The surface this minibinder covers, on a glutaredoxin family protein from Actinomycetota, is a tyrosine-bearing loop flanked by helices that carry both hydrophobic and charged side chains.

Target sequence: MGDGAAPRDADARRRLRPRRAAGRGGDRHAGHLPVAEVVLYHAEGCHLCERARGVVAGLRGELGFELREVDITGDPALEAEYRQWLPVVEIDGRRRFTYYVQPDAFRRAVAQAGR

Starting binder, 69 residues: GLSLQDLIRIVEVYREADFGSIRERRQFVDFIREHVREFRANPSASEEGKAIAQRMVDELEAELAALAQ

Backbone model:
């Protein structure tokens, strides 16, 4: 399990990777183009989530990624997995951000994904 | 608001985050400071917890100042 709590280790972030709760069957990318898929996990009443949503949604037109929003409120499995880390942003199934989304880091992460 | 444990986790996320500039780093530290201020304004938070939260911000500020030199 890596050190989990140590932010200097990328393996710690992999250990905390949440399960997808509402993925579509089949192709993870829409159609035939290599388009990054961004999933924002959020909950009702989460003001940090609203801030993150503003950043992610504001960059969608610029970056051209697919955005899916997953409300974890009231789902016991999703709450157990994500509640303490909200908001959580996954890109192509990999957790890349929790709590705060740095806009330029997000741009870099999307540019690296989707290839 | 955020709990003390949430704030501790956020600081840990900050220390592992990928920053492209001092400006990005400043933005994240400002985000943390804002939420520590809100935490410390909560009458339900213990005085010990408030002091811990403030020390975390003070440490981040000192580190950022050293990096900007």
């Amino acid at each position: 399990m890596g050190d989990g709590a140590a932010p200097r280790d990328a393996d710690a972030r992999r250990r905390l990777r949440p399960r997808r709760a509402a993925g579509r069957g089949g192709d993870r990318h829409a159609g035939h183009l290599p388009v990054a898929e961004v999933v924002l996990y959020h909950a009702e009443g989460c003001h940090l989530c609203e801030r993150a949503r503003g950043v992610v949604a504001g960059l969608r037109g610029e970056l051209g990624f697919e955005l899916r929003e997953v409300d974890i409120t009231g789902d016991p499995a999703l709450e157990a997995e994500y509640r303490q880390w909200l908001p959580v942003v996954e890109i192509d199934g990999r957790r890349r951000f929790t709590y705060y989304v740095q806009p330029d880091a997000f741009r870099r992460a999307v540019a690296q994904a989707g290839r | 608001g955020l709990s003390l444990q949430d704030l501790i986790r956020i600081v840990e996320v900050y220390r592992e985050a990928d920053f492209g500039s001092i400006r990005e780093r400043r933005q994240f530290v400002d985000f943390i400071r804002e939420h520590v201020r809100e935490f410390r304004a909560n009458p339900s938070a213990s005085e010990e917890g408030k002091a811990i939260a403030q020390r975390m911000v003070d440490e981040l500020e000192a580190e950022l100042a050293a990096l900007a030199q």

At the outset, the binder's first helix lies against the target's Q84, W85 and Y99. Its second helix runs across the target's L48, R51, Y100, Q102, D104 and R108. Every structure here is computed, as is every effect on binding; nothing is measured. Each mutant carries one or more swaps in the binder and is compared with the template, the best design up to that point.

## Mutant 1: R9G

Computed against the template, R9G is strongly negative for binding. The binder's R9, in helix 1, hydrogen-bonds to the target's Q84 and lies against Q84, W85 and Y99. The glycine mutant has no reliable docked structure. Glycine offers neither reach nor side-chain donors, and may also weaken the helix. The template stays.

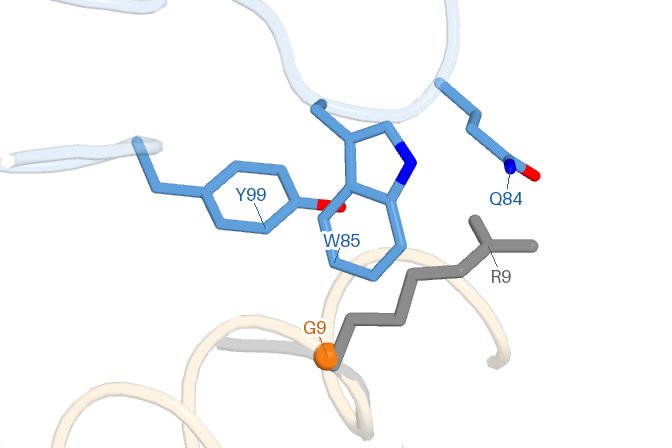
R9G laid onto the template's pose near Q84, W85 and Y99, with the old side chain gray, the new one orange and target residues blue. Each close-up shows one of several predicted models, with close polar atoms joined by dashes; only those that persist from model to model count as bonds in the text.

## Mutant 2: I10M

The I10M mutant, set beside the template, is predicted to bind tighter. Both side chains rest on the target's Y99, but flexible, unbranched methionine may fit the ring better. Nearby, the binder's R9 now hydrogen-bonds to Y99 and to the backbone of Q84 in place of its earlier Q84 bond, and the binder's E24 settles against the target's Q102. I10M joins the template.

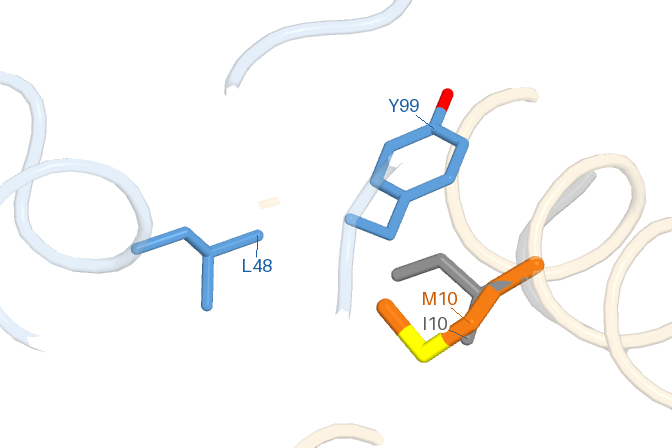
I10M with the target's L48 and Y99.

## Mutant 3: D6N and F31Y

Carrying D6N and F31Y, the binder is expected to be much weaker than the template. Position 6 only grazes the target's Q84 and Y99 either way, and Y31, in helix 2, keeps the phenylalanine's contacts with the target's L48, R51 and Y100. Elsewhere, the binder's R9 reverts to its earlier hydrogen bonding and its Q27 loses a bond to the target's Q102, though its D18 gains a salt bridge to R108. The added hydroxyl may fit poorly, but either swap could be responsible. Both are dropped.

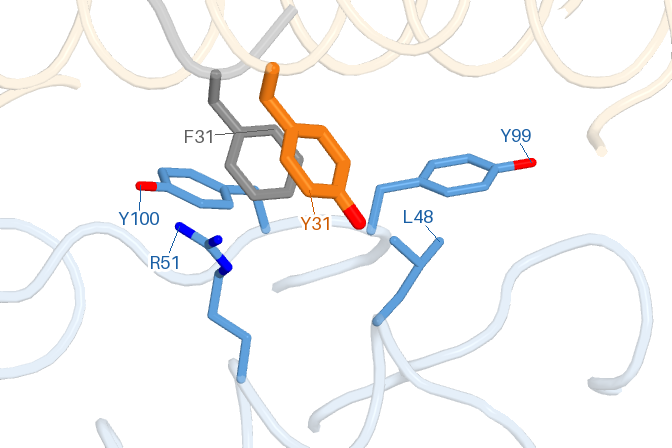
F31Y among the target's L48, R51, Y99 and Y100.

## Mutant 4: V13T, E16Q and D18E

With V13T, E16Q and D18E present, the binder's predicted hold stays about the same. Threonine, similar in shape to valine, trades packing on the target's Y99 for a hydrogen bond to T98, perhaps an even exchange. Position 16 makes no lasting contact, and position 18 only brushes the target's R108. The template is unchanged.

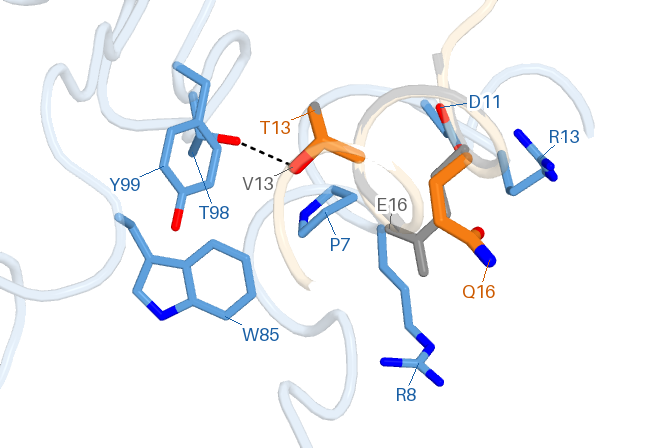
V13T and E16Q, with the old binder laid onto the new pose, near the target's W85, T98 and Y99.

## Mutant 5: F19M and F31H

The computed effect of F19M with F31H is sharply negative for binding. In the template, the loop residue F19 skims the target's R108, while F31 sits against L48, R51 and Y100. The mutant cannot be placed with confidence. A smaller, more polar histidine plausibly serves that patch badly, although F19M may contribute. Neither is kept.

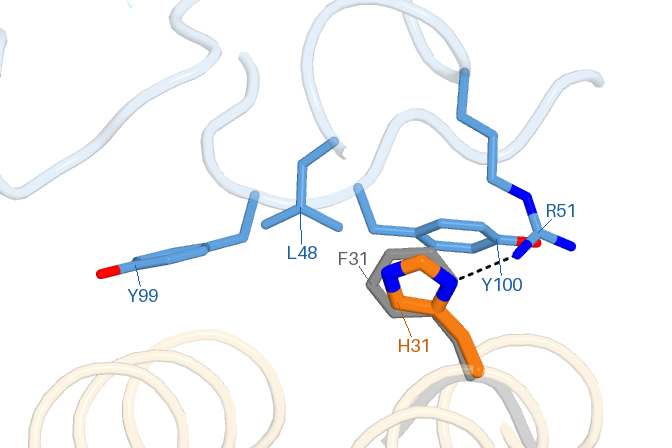
F31H with the target's L48, R51, Y99 and Y100.

## Mutant 6: E38R

The E38R mutant and the template are predicted to bind about equally. Neither side chain at this helix 2 position has a steady target partner, which may be why the charge reversal is tolerated. The salt bridge from the binder's E34 to the target's R51 disappears at no evident cost. The template stands.

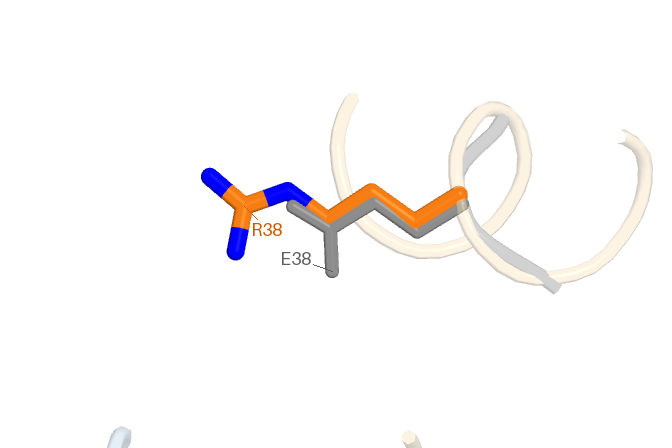
E38R, with no target residue near enough to draw.

## Mutant 7: E24Q

With E24Q, the design is probably a far weaker binder, by prediction. The binder's E24, in helix 2, touches the target's Q102 and forms a salt bridge with R108, while lying near the like-charged D104. Glutamine keeps the size and removes the charge, and no dependable pose remains. Attraction to R108 apparently outweighs repulsion from D104. Glutamate stays.

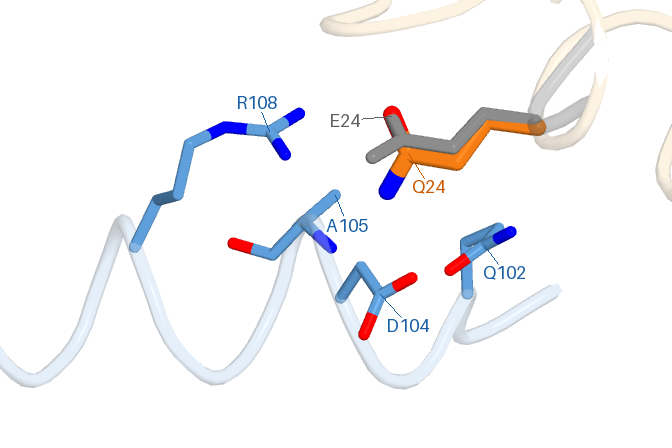
E24Q laid onto the template's pose near the target's Q102, D104 and R108.

## Mutant 8: D6G, Q27T and F31Y

Once D6G, Q27T and F31Y are present, the modelled hold loosens greatly. The template's Q27 hydrogen-bonds to the target's Q102, F31 covers L48, R51 and Y100, and D6 is marginal. The mutant's placement is uncertain. Threonine may be too short to reach Q102, glycine may destabilize helix 1, and F31Y again accompanies a loss, but these effects cannot be separated. All are discarded.

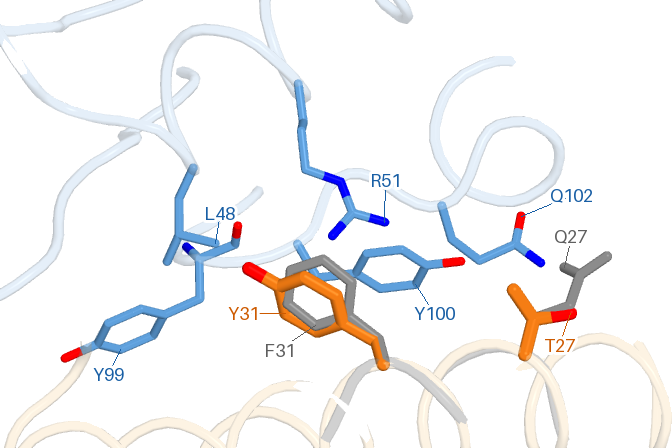
F31Y and Q27T laid onto the template's pose near the target's L48, R51, Y100 and Q102.

## Mutant 9: R23K, E24V and F28Y

Computed against the template, R23K, E24V and F28Y are heavily unfavorable for binding. The binder's R23 and E24 pair with the target's D104 and R108, respectively, and its F28 rests on Y100. No trustworthy complex emerges. Losing the charge at 24 could suffice, given E24Q, so we learn little about the other swaps. The template is retained.

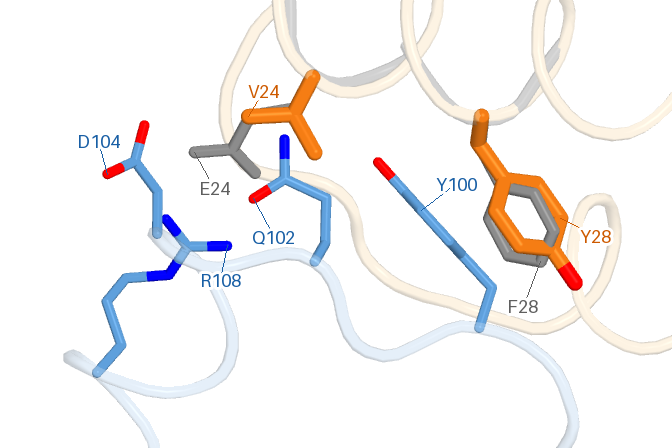
E24V and F28Y laid onto the template's pose near the target's Y100, Q102, D104 and R108.

## Mutant 10: H35E and M56Q

Compared with the template, the mutant with H35E and M56Q is predicted to bind more tightly. At position 35 in helix 2, glutamate preserves histidine's contact with the target's L48 and adds a salt bridge to R51. Position 56, in helix 3, has no steady contact before or after. The new charge pair is the likelier explanation, though it is not tested alone. Both swaps enter the template.

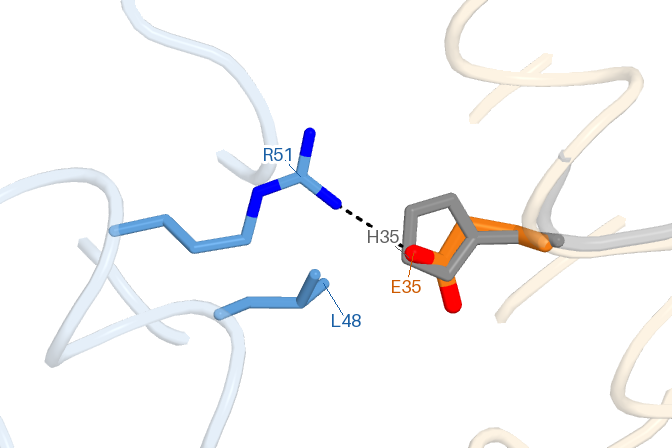
H35E beside the target's L48 and R51.

## Mutant 11: D6E, F19N and E24S

Carrying D6E, F19N and E24S, the binder is expected to be far weaker. The template's D6 and F19 make only glancing contacts, whereas E24 bridges to the target's R108. The mutant finds no convincing pose. Short, neutral serine cannot supply that bridge, which fits the other replacements of E24 without clearing the accompanying swaps. None is kept.

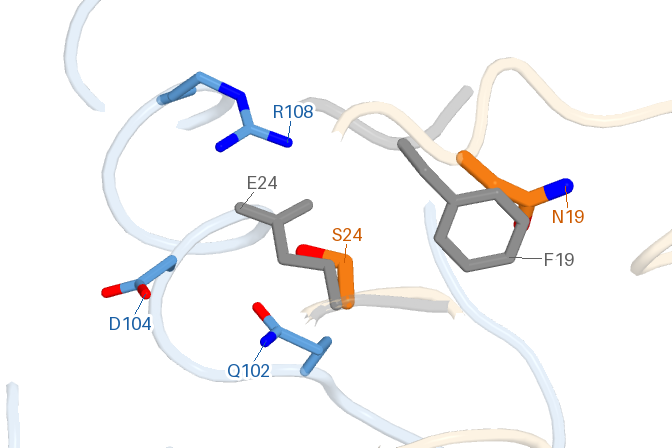
E24S and F19N laid onto the template's pose near the target's Q102, D104 and R108.

## Mutant 12: R9W and E35Y

Given R9W and E35Y, the predicted hold on the target slackens drastically. Aromatic rings replace both the arginine that hydrogen-bonds to the target's Q84 and the glutamate that pairs with its R51, and the docking becomes unreliable. Bulk seems no substitute for these polar interactions, though either swap might account for the loss. The template stays.

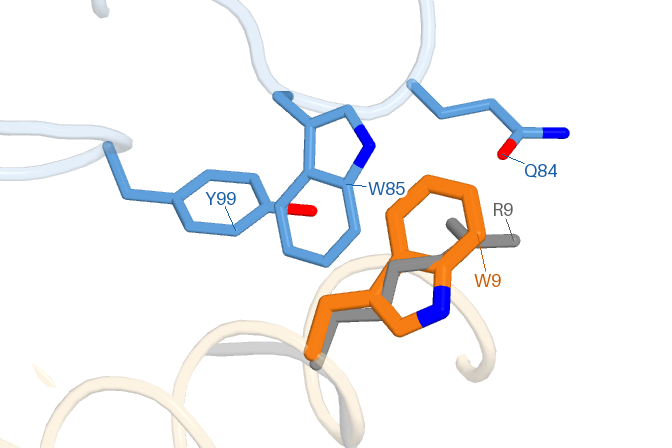
R9W laid onto the template's pose near the target's Q84, W85 and Y99.

## Mutant 13: D18E

Computed on its own, D18E is roughly flat for binding. This loop position barely reaches the target's R108 with either acid, so the extra methylene seems to find nothing useful. The swap is not adopted here.

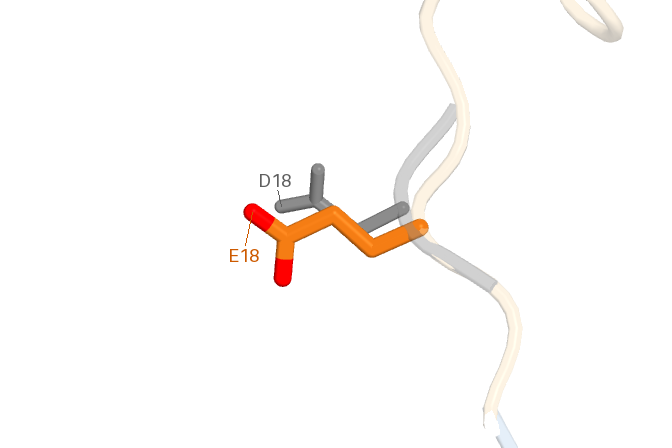
D18E, with no target residue within drawing distance.

## Mutant 14: R9N and Q27R

The mutant with R9N and Q27R is predicted to bind much more weakly than the template. The original residues hydrogen-bond to the target's Q84 and Q102, respectively, and without them no pose is credible. Asparagine probably lacks arginine's reach along W85 and Y99, while the share due to Q27R is unknown. Both are dropped.

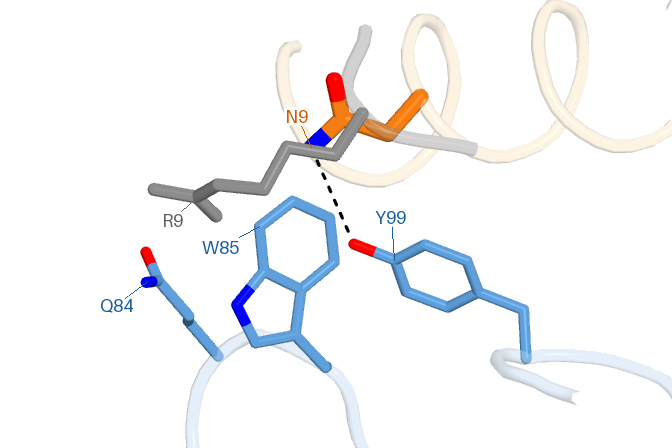
R9N with the target's Q84, W85 and Y99.

## Mutant 15: R9L

With R9L alone, the binder is modelled as far weaker than the template. Leucine still lies against the target's Y99 but loses W85, along with the packing and hydrogen bond at Q84. Hydrophobic contact alone appears insufficient: the site seems to need arginine's length and polar tip together. Arginine stays.

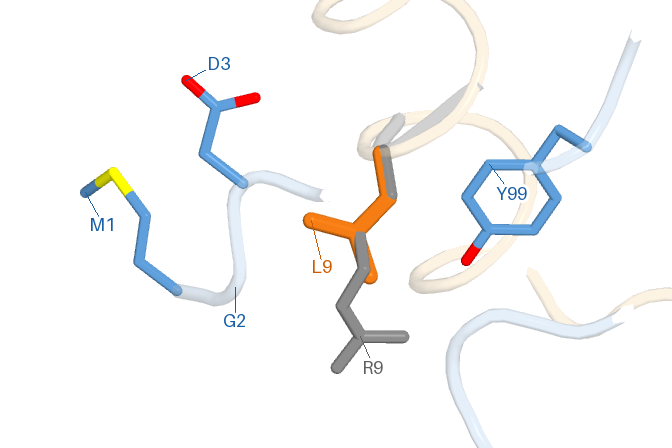
R9L, with the old binder laid onto the new pose, near the target's M1, G2, D3 and Y99.

## Mutant 16: M10L, V13A and R55I

When M10L, V13A and R55I are present, the predicted grip loosens severely. L10 only skims the target's Y99 and Y100, A13 still touches Y99, and position 55 remains without a partner. The binder shifts, picking up contacts with the target's H47, R51 and D104, while its R9 leaves W85 and Y99. Reshaping the side chains around Y99 may have unseated helix 1, but no swap is isolated. The template is unchanged.

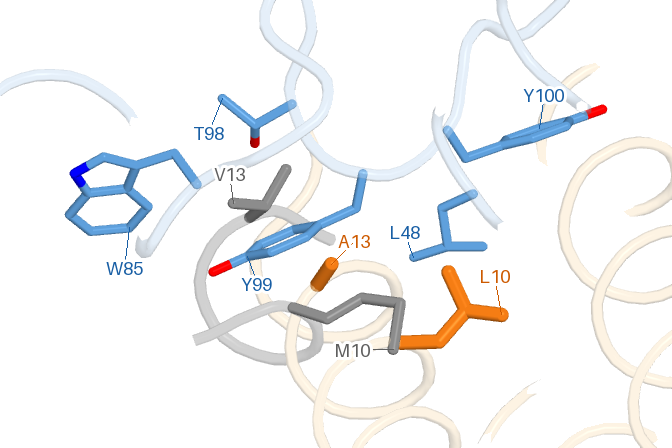
V13A and M10L near the target's W85, T98, Y99 and Y100.

## Mutant 17: V13T, D18E and E38R

Computed against the template, V13T, D18E and E38R together are positive for binding. T13 leaves the target's Y99 for A5 in its N-terminal loop. E18 now brushes the target's M1, G2 and G4 as well as R108, and R38 grazes its H47. Each swap appeared earlier in a neutral mutant, and these light contacts do not clearly explain the gain. All three are carried forward.

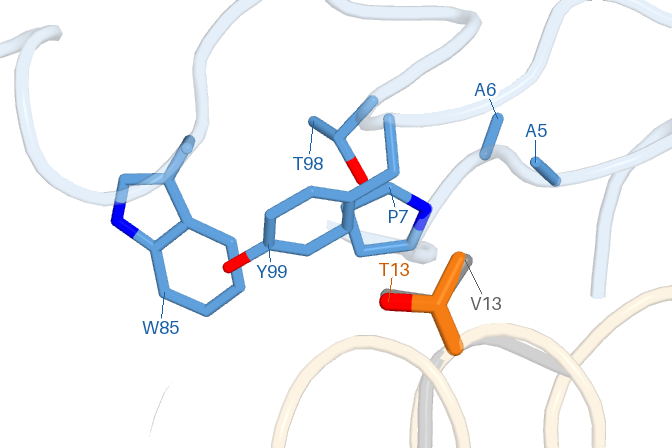
V13T, with the old binder laid onto the new pose, near the target's A5, W85, T98 and Y99.

## Mutant 18: M10I and E18I

Against the template, the mutant with M10I and E18I is predicted to bind far less well. I10 still meets the target's Y99, but I18 loses the faint contacts with the N-terminal loop and R108. The binder's R9 also leaves W85, and its F31 leaves Y99. This agrees with the earlier preference for methionine at 10, though E18I may add to the loss. Neither is kept.

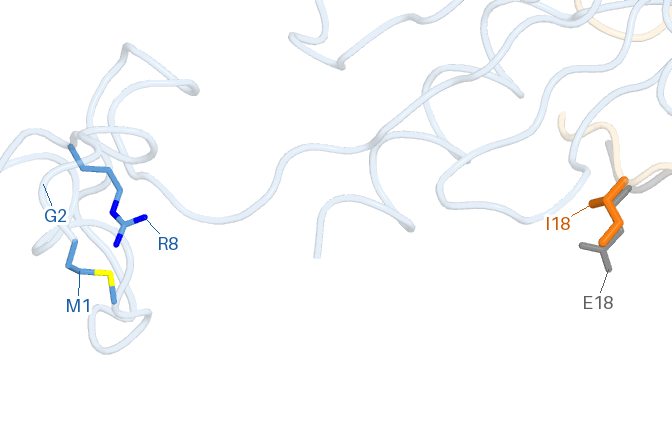
E18I near the target's M1, G2 and R8.

## What this target wants

The best design overall is mutant 17, which carries I10M, V13T, D18E, H35E, E38R and M56Q. It is predicted to bind far better than the starting design, with a confidently modelled interface.

Final binder: GLSLQDLIRMVETYREAEFGSIRERRQFVDFIREEVRRFRANPSASEEGKAIAQRQVDELEAELAALAQ

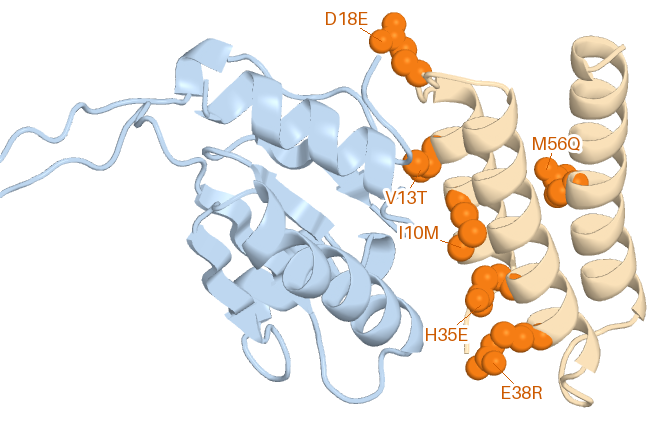
The final complex, with the target pale blue, the binder pale orange and side chains that differ from the start as orange spheres.

On binder helix 1, the predictions favor arginine at 9, lying along the target's W85 and Y99 and hydrogen-bonding to Y99 and the Q84 backbone. Beside it, they favor methionine at 10 over isoleucine for packing on Y99. Threonine at 13, glutamate at 18 and arginine at 38 help only as a group.

On helix 2, the predictions favor complementary charges: glutamate at 24 for the target's R108 and, less directly shown, glutamate at 35 for its R51. The binder's R23 pairs with D104 and its Q27 hydrogen-bonds to Q102. Hydrophobic contact comes from the binder's F28 on Y100, F31 across L48, R51, Y99 and Y100, and L2 on L48. These last five positions are never varied alone, so keeping them is a cautious inference.

Above all, the predictions argue against replacing R9 or neutralizing E24. With less certainty, they also disfavor branched side chains at 10 and more polar rings at 31.